# Side-chain substitutions in an antibody Fv against a Pseudomonas colicin immunity domain-containing protein

Target, a colicin immunity domain-containing protein from Pseudomonas: MNSPCVEYRDLMWKYLSGELSVLAFQMSYIDKFKGERRALDEDVFLLLDELFGDADAYTEDEGLLMEDSEFYLDEQRFKEKVKYVFDKLRLKTG

Starting Fv, with VH and VL each numbered sequentially: VH: EVQLQQSGAELVKPGASVKLSCTASGFDLYSSYVHWVKQRPEQGLEWIGRIKPFFGLIKYDPKFQGKATITADTSSNTAYLQLSSLTSEDTAVYYCARGHHLNYWGQGTTLTVSS VL: DIVLTQSQKFMSTSVGDRVSVTCKASQNVKNFLAWYQQKPGQSPKALIYSADIRQSGVPDRFTGSGSGTDFTLTISNVQSEDLAEYFCQQSIIGPYTFGGGTKLEIK

Predicted structure:
């Protein structure tokens, strides 16, 4: 049975390694975090909650990206944040 | 534990500027979001804007464009709100809050603009 | 801007009761709706995000429901410490906006 930290880290790796598309990862991540009921370490929760906000802001709609580039994220920016969070979770799982 | 410690109360004259601070502990400001929210007596809560230091992105409510400037210094884990050309309408309590869902709030800074 | 309307400015209830605070959005905000509690003299405290997800540390007597334009914060088994003002807030599009608040009075 994997810890919550390992489960989220592994999900992020599936995206970063190319196993999941960005949209599949977005949907899986949002659903997983919305359904999360376990007691998470606070620092893990904060990282996951921040990434949840980034997943909500990810869009493929070019119009939204052009009209409000200060709010919405394209894949390049979103993937950079996923990599950052993945690396932080890796350090916690050692 | 997560804390947002805001600078102390300010009493300033109209026409001046003020810079309010919000220092984070228990999380890294670089990878987080910080919002600024204005509260006036009997007028509720108004979102001023948000900074995302990781992305270098800042979004303001248009009503505060030109009035408010939000910055962050990730090396000191501190966010700032600067308010310019102060008037009595700027008299309020100003809160910083972190996260996409504003899930942790500072204690607030009271700003009084008085002639 | 998206306007959030909390039609009841004041509500009065008793310990042990069940009370519902409502919030209506001027346009569809999907589930991007949060609830905050502000006790007298204190800063706001997050209760609910994404319409129905309880913030960590919030008692389970606080529940959120709704989607789209009509949202409800329900407080079951009201306690005396629930004396506060309650605000909804939308985060679907900037500028983020808050409801006008509902002051809950405990008899």
């Amino acid at each position: 049975m994997n810890s919550p930290c390992v489960e989220y880290r592994d999900l992020m790796w599936k995206y970063l390694s190319g196993e999941l598309s960005v949209l599949a990862f977005q949907m899986s991540y949002i659903d997983k975090f919305k359904g999360e009921r376990r007691a998470l370490d606070e620092d893990v929760f904060l990282l996951l909650d921040e990434l949840f906000g980034d997943a909500d802001a990810y869009t493929e709609d070019e119009g939204l990206l052009m009209e409000d580039s200060e709010f919405y994220l394209d894949e390049q920016r979103f993937k950079e944040k996923v990599k950052y969070v993945f690396d932080k979770l890796r350090l916690k799982t050692g | 534990e997560v804390q947002l410690q805001q600078s102390g109360a300010e009493l300033v004259k109209p026409g001046a500027s003020v810079k309010l601070s919000c220092t984070a502990s228990g999380f890294d400001l670089y990878s987080s979001y910080v919002h600024w929210v204005k509260q006036r007596p009997e007028q509720g809560l108004e979102w001023i804007g948000r900074i995302k230091p990781f992305f270098g992105l800042i979004k303001y409510d248009p009503k505060f464009q030109g009035k408010a400037t939000i910055t962050a210094d990730t090396s000191s884990n501190t966010a700032y709100l600067q308010l310019s050309s102060l008037t009595s309408e700027d008299t309020a309590v100003y809160y910083c809050a972190r996260g996409h869902h504003l899930n942790y709030w500072g204690q607030g800074t009271t700003l009084t603009v008085s002639s | 801007d998206i306007v959030l309307t909390q039609s009841q400015k004041f509500m009065s209830t008793s310990v042990g009761d069940r009370v519902s605070v409502t919030c209506k959005a001027s346009q569809n905000v999907k589930n991007f709706l949060a609830w905050y509690q502000q006790k007298p003299g204190q800063s706001p405290k997050a209760l609910i995000y994404s319409a129905d997800i309880r913030q960590s540390g919030v008692p389970d007597r606080f529940t959120g429901s709704g989607s789209g334009t009509d949202f409800t914060l329900t407080i079951s088994n009201v306690q005396s410490e629930d004396l506060a003002e309650y605000f909804c807030q939308q985060s679907i599009i900037g500028p983020y906006t808050f409801g006008g608040g509902t002051k809950l009075e405990i008899k």

All structures and binding effects described here were computed, not measured.

## Round 1: VH Phe27→Tyr/Arg50→Ser/Phe55→Gly

The predicted outcome of VH Phe27→Tyr/Arg50→Ser/Phe55→Gly was a large loss of binding against the starting design, which remained the reference (the best design so far). VH Phe55, in CDR-H2, had rested against target Asp54, Leu73, Arg77 and Lys81, while VH Arg50 had hydrogen-bonded to the backbone of target Glu70. Neither small replacement held a contact, which probably outweighed the closer fit of VH Tyr27 against target Leu46.

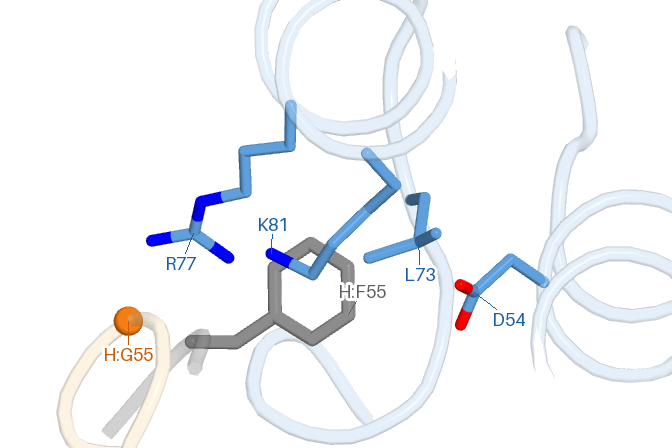
VH Phe55→Gly, with the old side chain in gray, the new residue in orange, and target Asp54, Leu73, Arg77 and Lys81 in blue. Each close-up shows one of several predicted models, with close polar atoms joined by dashes; the discussion ignores those that don't recur across predictions.

## Round 2: VH Phe54→Asn/VL Phe32→His

In silico, the VH Phe54→Asn/VL Phe32→His variant's affinity declined steeply. The VH Phe54 ring had lain against target Glu80, Lys81 and Tyr84, whose side chains offer nonpolar surface despite their polar tips. The smaller asparagine left this patch uncovered, making it the likelier cause, since VL His32 preserved the contact with target Asp56.

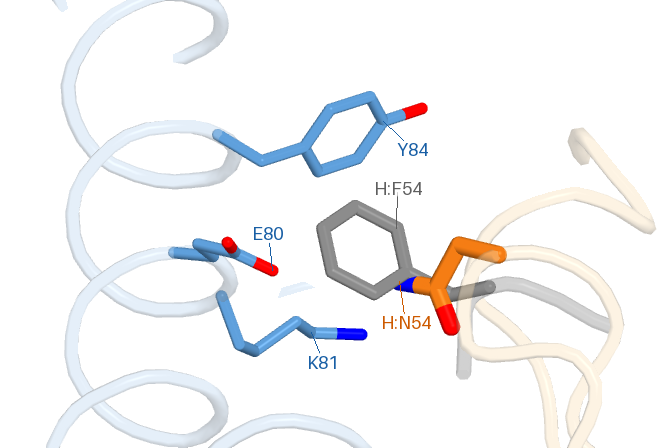
VH Phe54→Asn with target Glu80, Lys81 and Tyr84.

## Round 3: VH Phe55→Val/VL Tyr49→Asn

Judged against the reference, VH Phe55→Val/VL Tyr49→Asn conferred greatly diminished predicted binding. It removed the VH ring beside target Leu73 and Arg77, plus a VL framework ring that had grazed target Phe33 and Phe45. The variant could not be placed reliably on the target, so no new contacts could explain the result.

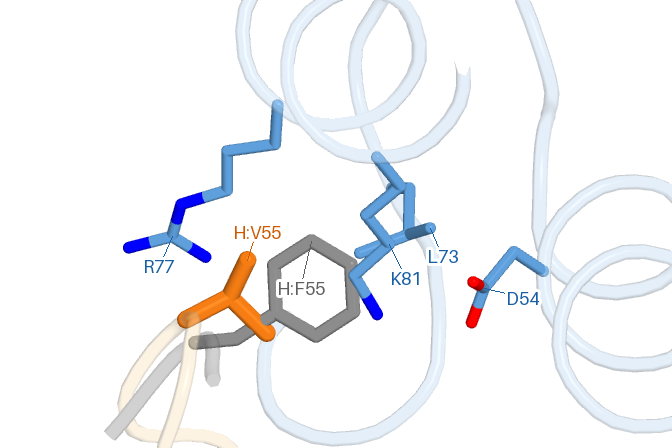
VH Phe55→Val with target Asp54, Leu73, Arg77 and Lys81.

## Round 4: VH Asp28→Glu/Lys52→His

The VH Asp28→Glu/Lys52→His variant was expected to bind less tightly than the reference. VH Glu28 kept the hydrogen bond to target Tyr84 and added a salt bridge to target Lys88, while VH position 52 remained peripheral. However, VH Ser32 and Tyr33 lost hydrogen bonds to target Glu50 and Asp54, perhaps costing more than the bridge returned.

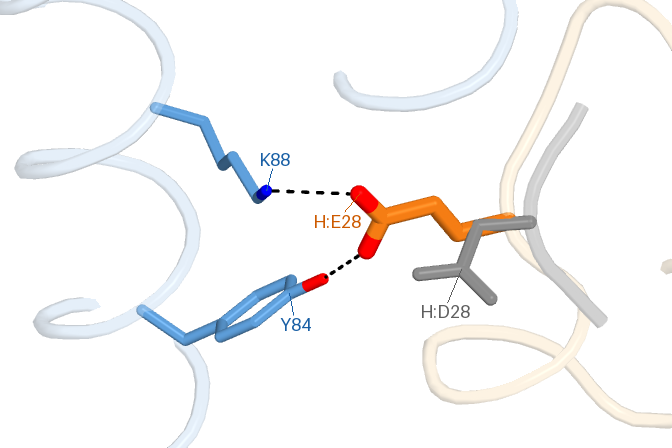
VH Asp28→Glu with target Tyr84 and Lys88.

## Round 5: VL Ile53→Phe/Tyr96→Asn

The computed effect of VL Ile53→Phe/Tyr96→Asn on target engagement was an improvement, and this variant became the reference. In CDR-L2, VL Ile53 had reached only target Lys34, whereas phenylalanine also met target Phe33 and Phe52. This aromatic cluster plausibly compensated for the contact with target Phe71 that VL position 96 gave up, although neither substitution was tested separately.

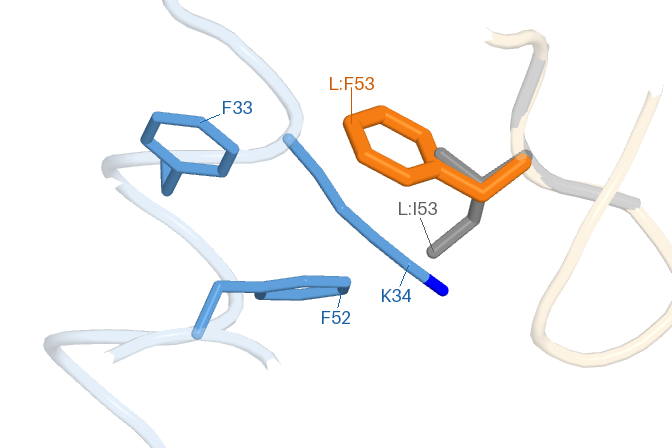
VL Ile53→Phe with target Phe33, Lys34 and Phe52, the old binder superimposed on the new pose.

## Round 6: VL Ser91→Thr/Gly94→Arg

In silico, affinity with VL Ser91→Thr/Gly94→Arg fell far below the reference. VL Thr91 largely lost serine's contact with target Phe71, and VL Arg94 leaned on target Asp68 without glycine's backbone hydrogen bond. CDR-L3 may have accommodated the extra bulk poorly.

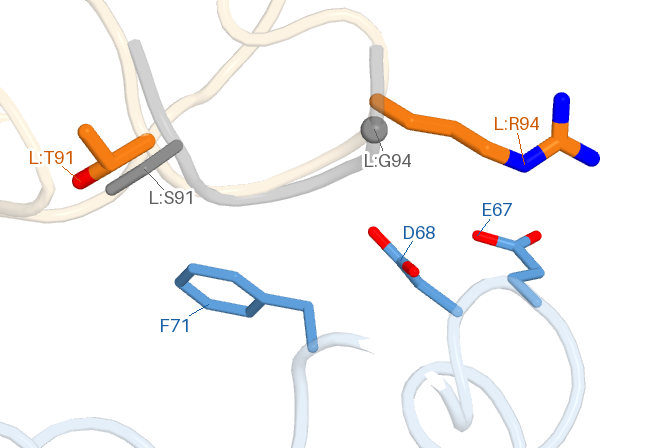
VL Ser91→Thr/Gly94→Arg with target Glu67, Asp68 and Phe71.

## Round 7: VH Lys52→Phe/VL Ile92→Glu/Gly94→Arg

Against the reference, VH Lys52→Phe/VL Ile92→Glu/Gly94→Arg conferred much weaker modelled binding. VH Phe52 touched target Lys81 but could not reproduce lysine's hydrogen bonds to the target backbone at Glu70 and Phe71. VL Arg94 paired with target Asp68, and VL Glu92 hydrogen-bonded to target Tyr72, apparently without making up the difference.

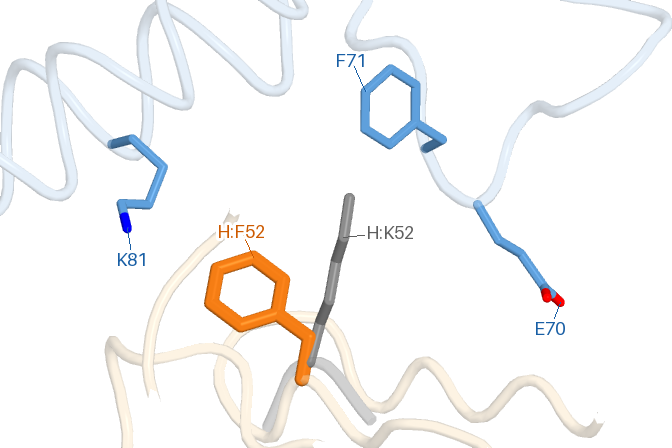
VH Lys52→Phe with target Glu70, Phe71 and Lys81.

## Round 8: VH Tyr33→Gly/Leu57→Arg

The VH Tyr33→Gly/Leu57→Arg variant was predicted to bind about as tightly as the reference and was not kept. Removing the VH Tyr33 ring erased contacts with target Glu50 and Asp54. VH Arg57 added a hydrogen bond to the backbone of target Ser69 but brought like charge near target Arg77, so gains and losses may have cancelled.

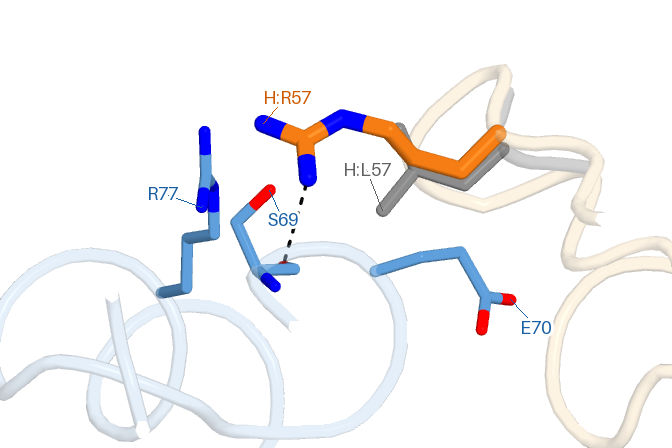
VH Leu57→Arg with target Ser69, Glu70 and Arg77.

## Round 9: VH Arg50→Thr/Phe54→His/Arg98→Pro

The predicted outcome of VH Arg50→Thr/Phe54→His/Arg98→Pro was a severe loss of engagement. Salt bridges vanished between VH Arg50 and target Glu70, and between VH Arg98 and target Asp49 and Glu50. VH His54 still met target Lys81 and Tyr84, but no longer Glu80. Withdrawing positive charge from such an acidic surface probably contributed.

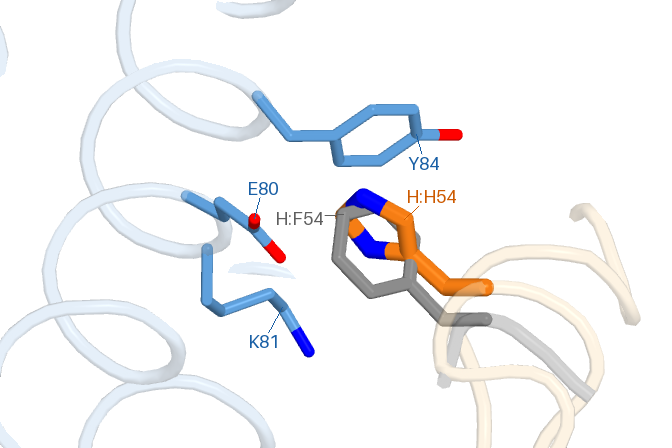
VH Phe54→His with target Glu80, Lys81 and Tyr84.

## Round 10: VH Phe55→Leu/His100→Phe

Computed affinity dropped sharply with VH Phe55→Leu/His100→Phe. VH Leu55 retained target Arg77 but lost Leu73 and Lys81, suggesting that hydrophobicity alone could not replace the broad ring. In CDR-H3, VH Phe100 gained contact with target Ala57 but forfeited histidine's hydrogen bond to the backbone of target Gly53.

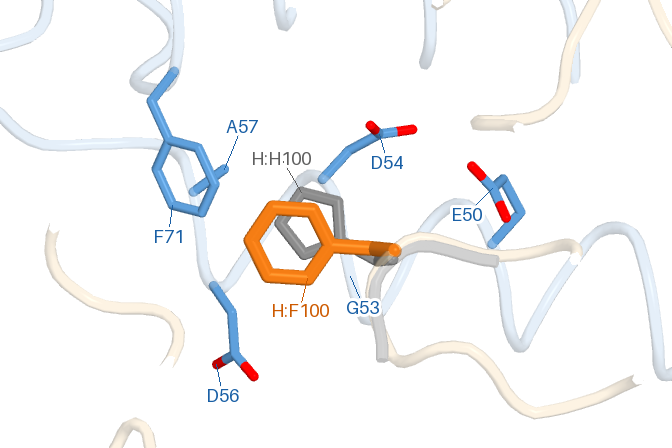
VH His100→Phe with target Glu50, Gly53, Ala57 and Phe71.

## Round 11: VH Tyr30→Trp/Gly99→Gln

VH Tyr30→Trp/Gly99→Gln conferred essentially no change in predicted binding, so the reference stood. VH Trp30 lay against target Tyr84 as tyrosine had. VH Gln99 settled against target Glu50, a gain possibly offset by VH Tyr33 releasing target Glu50 and Asp54.

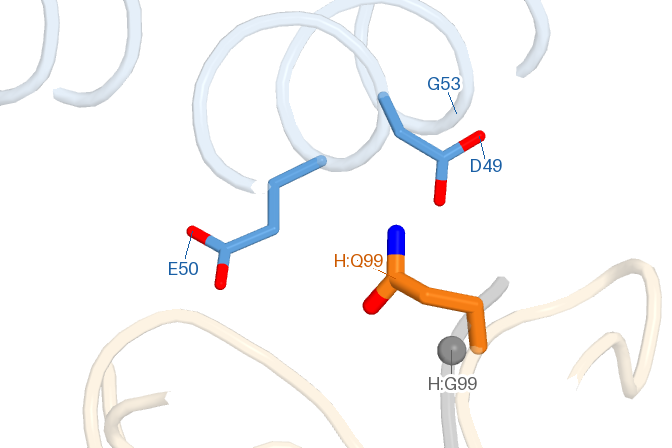
VH Gly99→Gln with target Asp49, Glu50 and Gly53.

## Round 12: VH Ser31→Glu/VL Ile93→Lys

The VH Ser31→Glu/VL Ile93→Lys variant was expected to bind roughly as well as the reference and was set aside. VH Glu31, still beside target Tyr84, added a salt bridge to target Lys88, and VL Lys93 turned packing against target Glu67 into another. Such pairs may barely repay the cost of taking their charges out of water.

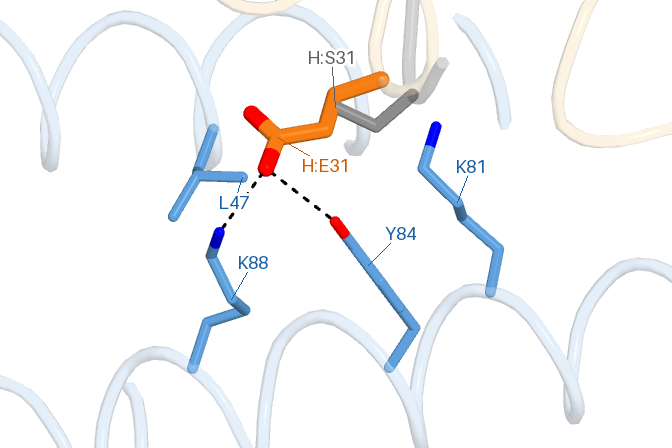
VH Ser31→Glu with target Leu47, Lys81, Tyr84 and Lys88.

## Round 13: VH Tyr30→Asn/VL Phe53→Tyr/Ser91→Thr

The modelled result of VH Tyr30→Asn/VL Phe53→Tyr/Ser91→Thr was a large loss of binding. VL Tyr53 kept target Lys34 but lost Phe33 and Phe52, perhaps because its hydroxyl suited that nonpolar patch poorly. VH Asn30 and VL Thr91 also loosened contacts with target Tyr84 and Phe71, respectively, so no single cause stood out.

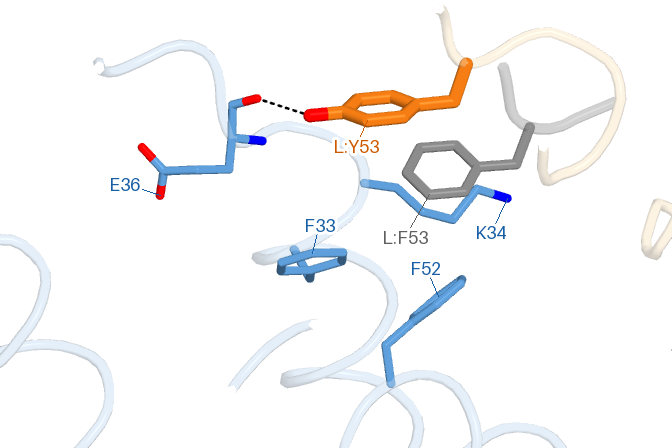
VL Phe53→Tyr with target Phe33, Lys34, Glu36 and Phe52.

## Round 14: VH Tyr33→Glu/His101→Tyr/VL Gly94→Ala

In silico, affinity with VH Tyr33→Glu/His101→Tyr/VL Gly94→Ala was on par with the reference, which was retained. VH Tyr101 engaged target Phe52 and Asp56, which histidine had only brushed. Possibly countering this, VH Glu33 replaced a hydrogen bond to target Asp54 with a nearby like charge. VL Ala94 traded a backbone hydrogen bond to target Asp68 for contact with target Phe71.

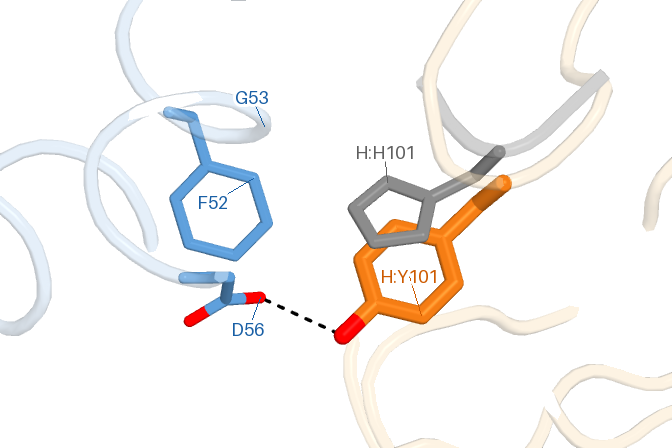
VH His101→Tyr with target Phe52, Gly53 and Asp56.

## Round 15: VH Tyr33→Phe/Asn103→Ser

Judged against the reference, VH Tyr33→Phe/Asn103→Ser left computed binding about the same and was not adopted. VH Phe33 gave up the hydrogen bond to target Asp54 and met target Phe71, while VH Ser103 lost the bond to target Asp49. Both bonds appeared replaceable.

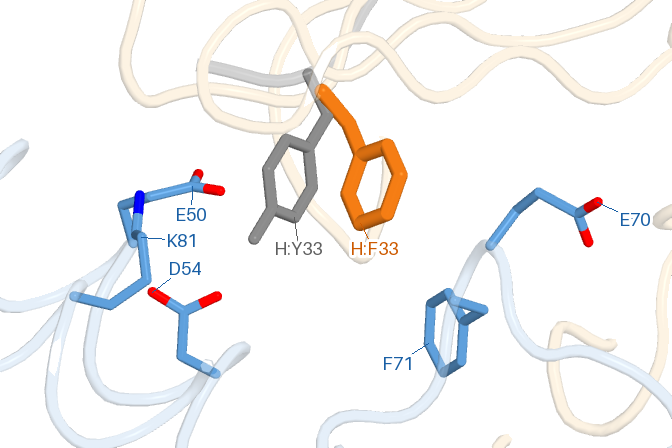
VH Tyr33→Phe with target Glu50, Asp54, Glu70, Phe71 and Lys81.

## Round 16: VH Lys52→Tyr/VL Ile92→Lys

The VH Lys52→Tyr/VL Ile92→Lys variant was predicted to bind more tightly and became the reference. VH Tyr52 exchanged lysine's bonds to the target backbone for hydrogen bonds to target Asp54 and Lys81. Its hydroxyl can both donate and accept, which may explain the contrast with phenylalanine in round 7. VL Lys92 lost a backbone bond to target Tyr72 and only skimmed that acidic loop, though its charge may have helped.

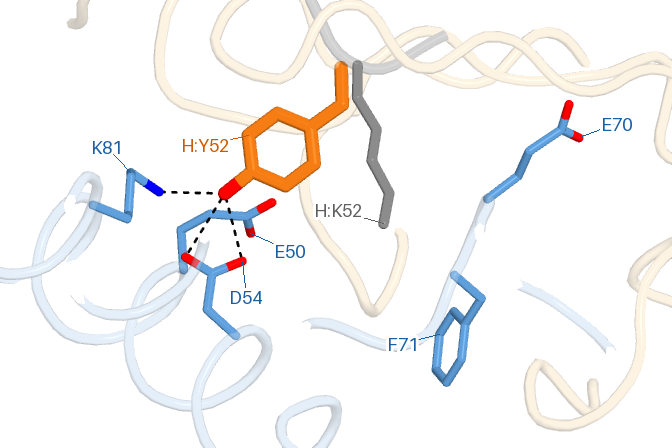
VH Lys52→Tyr with target Glu50, Asp54, Glu70, Phe71 and Lys81.

## Round 17: VH Ser31→Arg/Arg50→Gly/Tyr104→Met

The predicted consequence of VH Ser31→Arg/Arg50→Gly/Tyr104→Met was a major loss of engagement. VH Arg31 lacked serine's backbone hydrogen bond to target Lys81, and VH Gly50 removed a positive charge near target Glu70. VH Met104 lost tyrosine's hydrogen bond to target Glu42 and most of its contact with target Leu46. Any of these could have mattered.

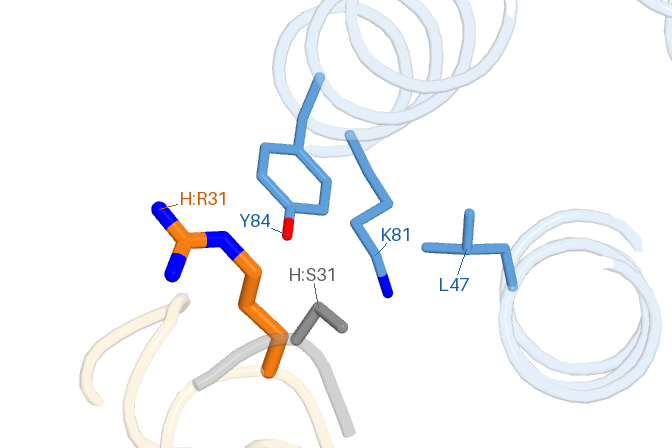
VH Ser31→Arg with target Leu47, Lys81 and Tyr84.

## Round 18: VH Leu57→Thr/His100→Arg/VL Ile93→Leu

Compared with the reference, VH Leu57→Thr/His100→Arg/VL Ile93→Leu conferred improved modelled binding and was carried forward. Where histidine had hydrogen-bonded to target Asp54, the longer, charged VH Arg100 formed a salt bridge and also reached the backbone of target Phe71. VL Leu93 gained contact with target Glu67, while VH Thr57 receded from target Glu70. Arginine plausibly helped, but its share was not isolated.

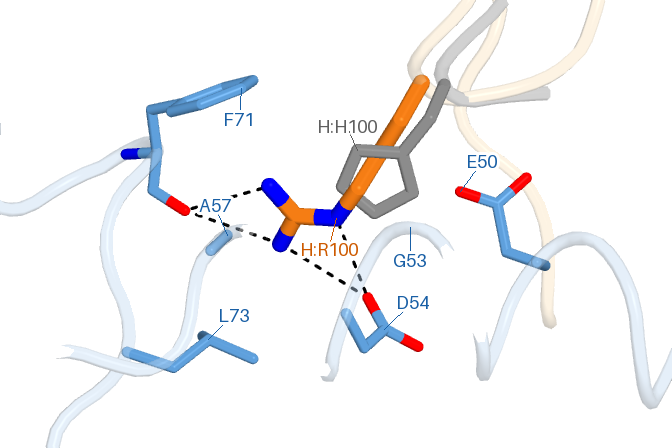
VH His100→Arg with target Glu50, Gly53, Asp54 and Phe71.

## The resulting design

The best design combined VH Lys52→Tyr/Leu57→Thr/His100→Arg with VL Ile53→Phe/Ile92→Lys/Ile93→Leu/Tyr96→Asn and was predicted to bind far better than the start.

Its sequence: VH: EVQLQQSGAELVKPGASVKLSCTASGFDLYSSYVHWVKQRPEQGLEWIGRIYPFFGTIKYDPKFQGKATITADTSSNTAYLQLSSLTSEDTAVYYCARGRHLNYWGQGTTLTVSS VL: DIVLTQSQKFMSTSVGDRVSVTCKASQNVKNFLAWYQQKPGQSPKALIYSADFRQSGVPDRFTGSGSGTDFTLTISNVQSEDLAEYFCQQSKLGPNTFGGGTKLEIK

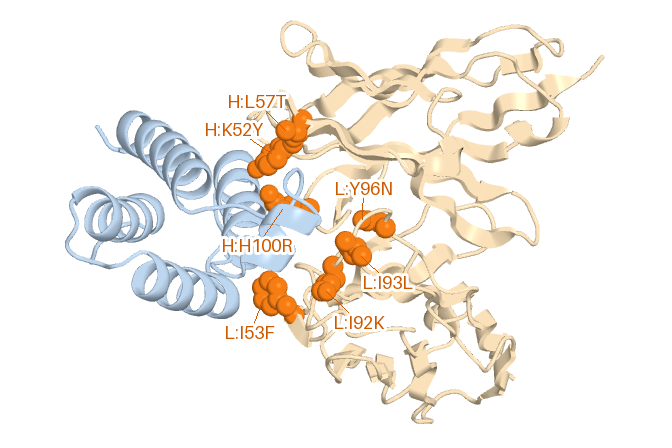
The final complex, with the target pale blue, the binder pale orange and substituted side chains as orange spheres.

## What the target wanted from a binder

The predictions favored positive charge facing the target's acidic residues: VH Arg98 at target Asp49 and Glu50, VH Arg100 at target Asp54, and VH Arg50 at target Asp68 and Glu70. They also favored aromatic rings: VH Phe54 and Phe55 along the target's Arg77 to Tyr84 helix, VH Tyr52 between target Asp54 and Lys81, and VL Phe53 against target Phe33 and Phe52. VH position 33 tolerated varied chemistry.

They disfavored variants that replaced those phenylalanines, removed VH Arg50 or Arg98, or introduced VL Thr91 or Arg94, and extra salt bridges did not guarantee a gain. Because substitutions always came in groups, each preference remained an inference.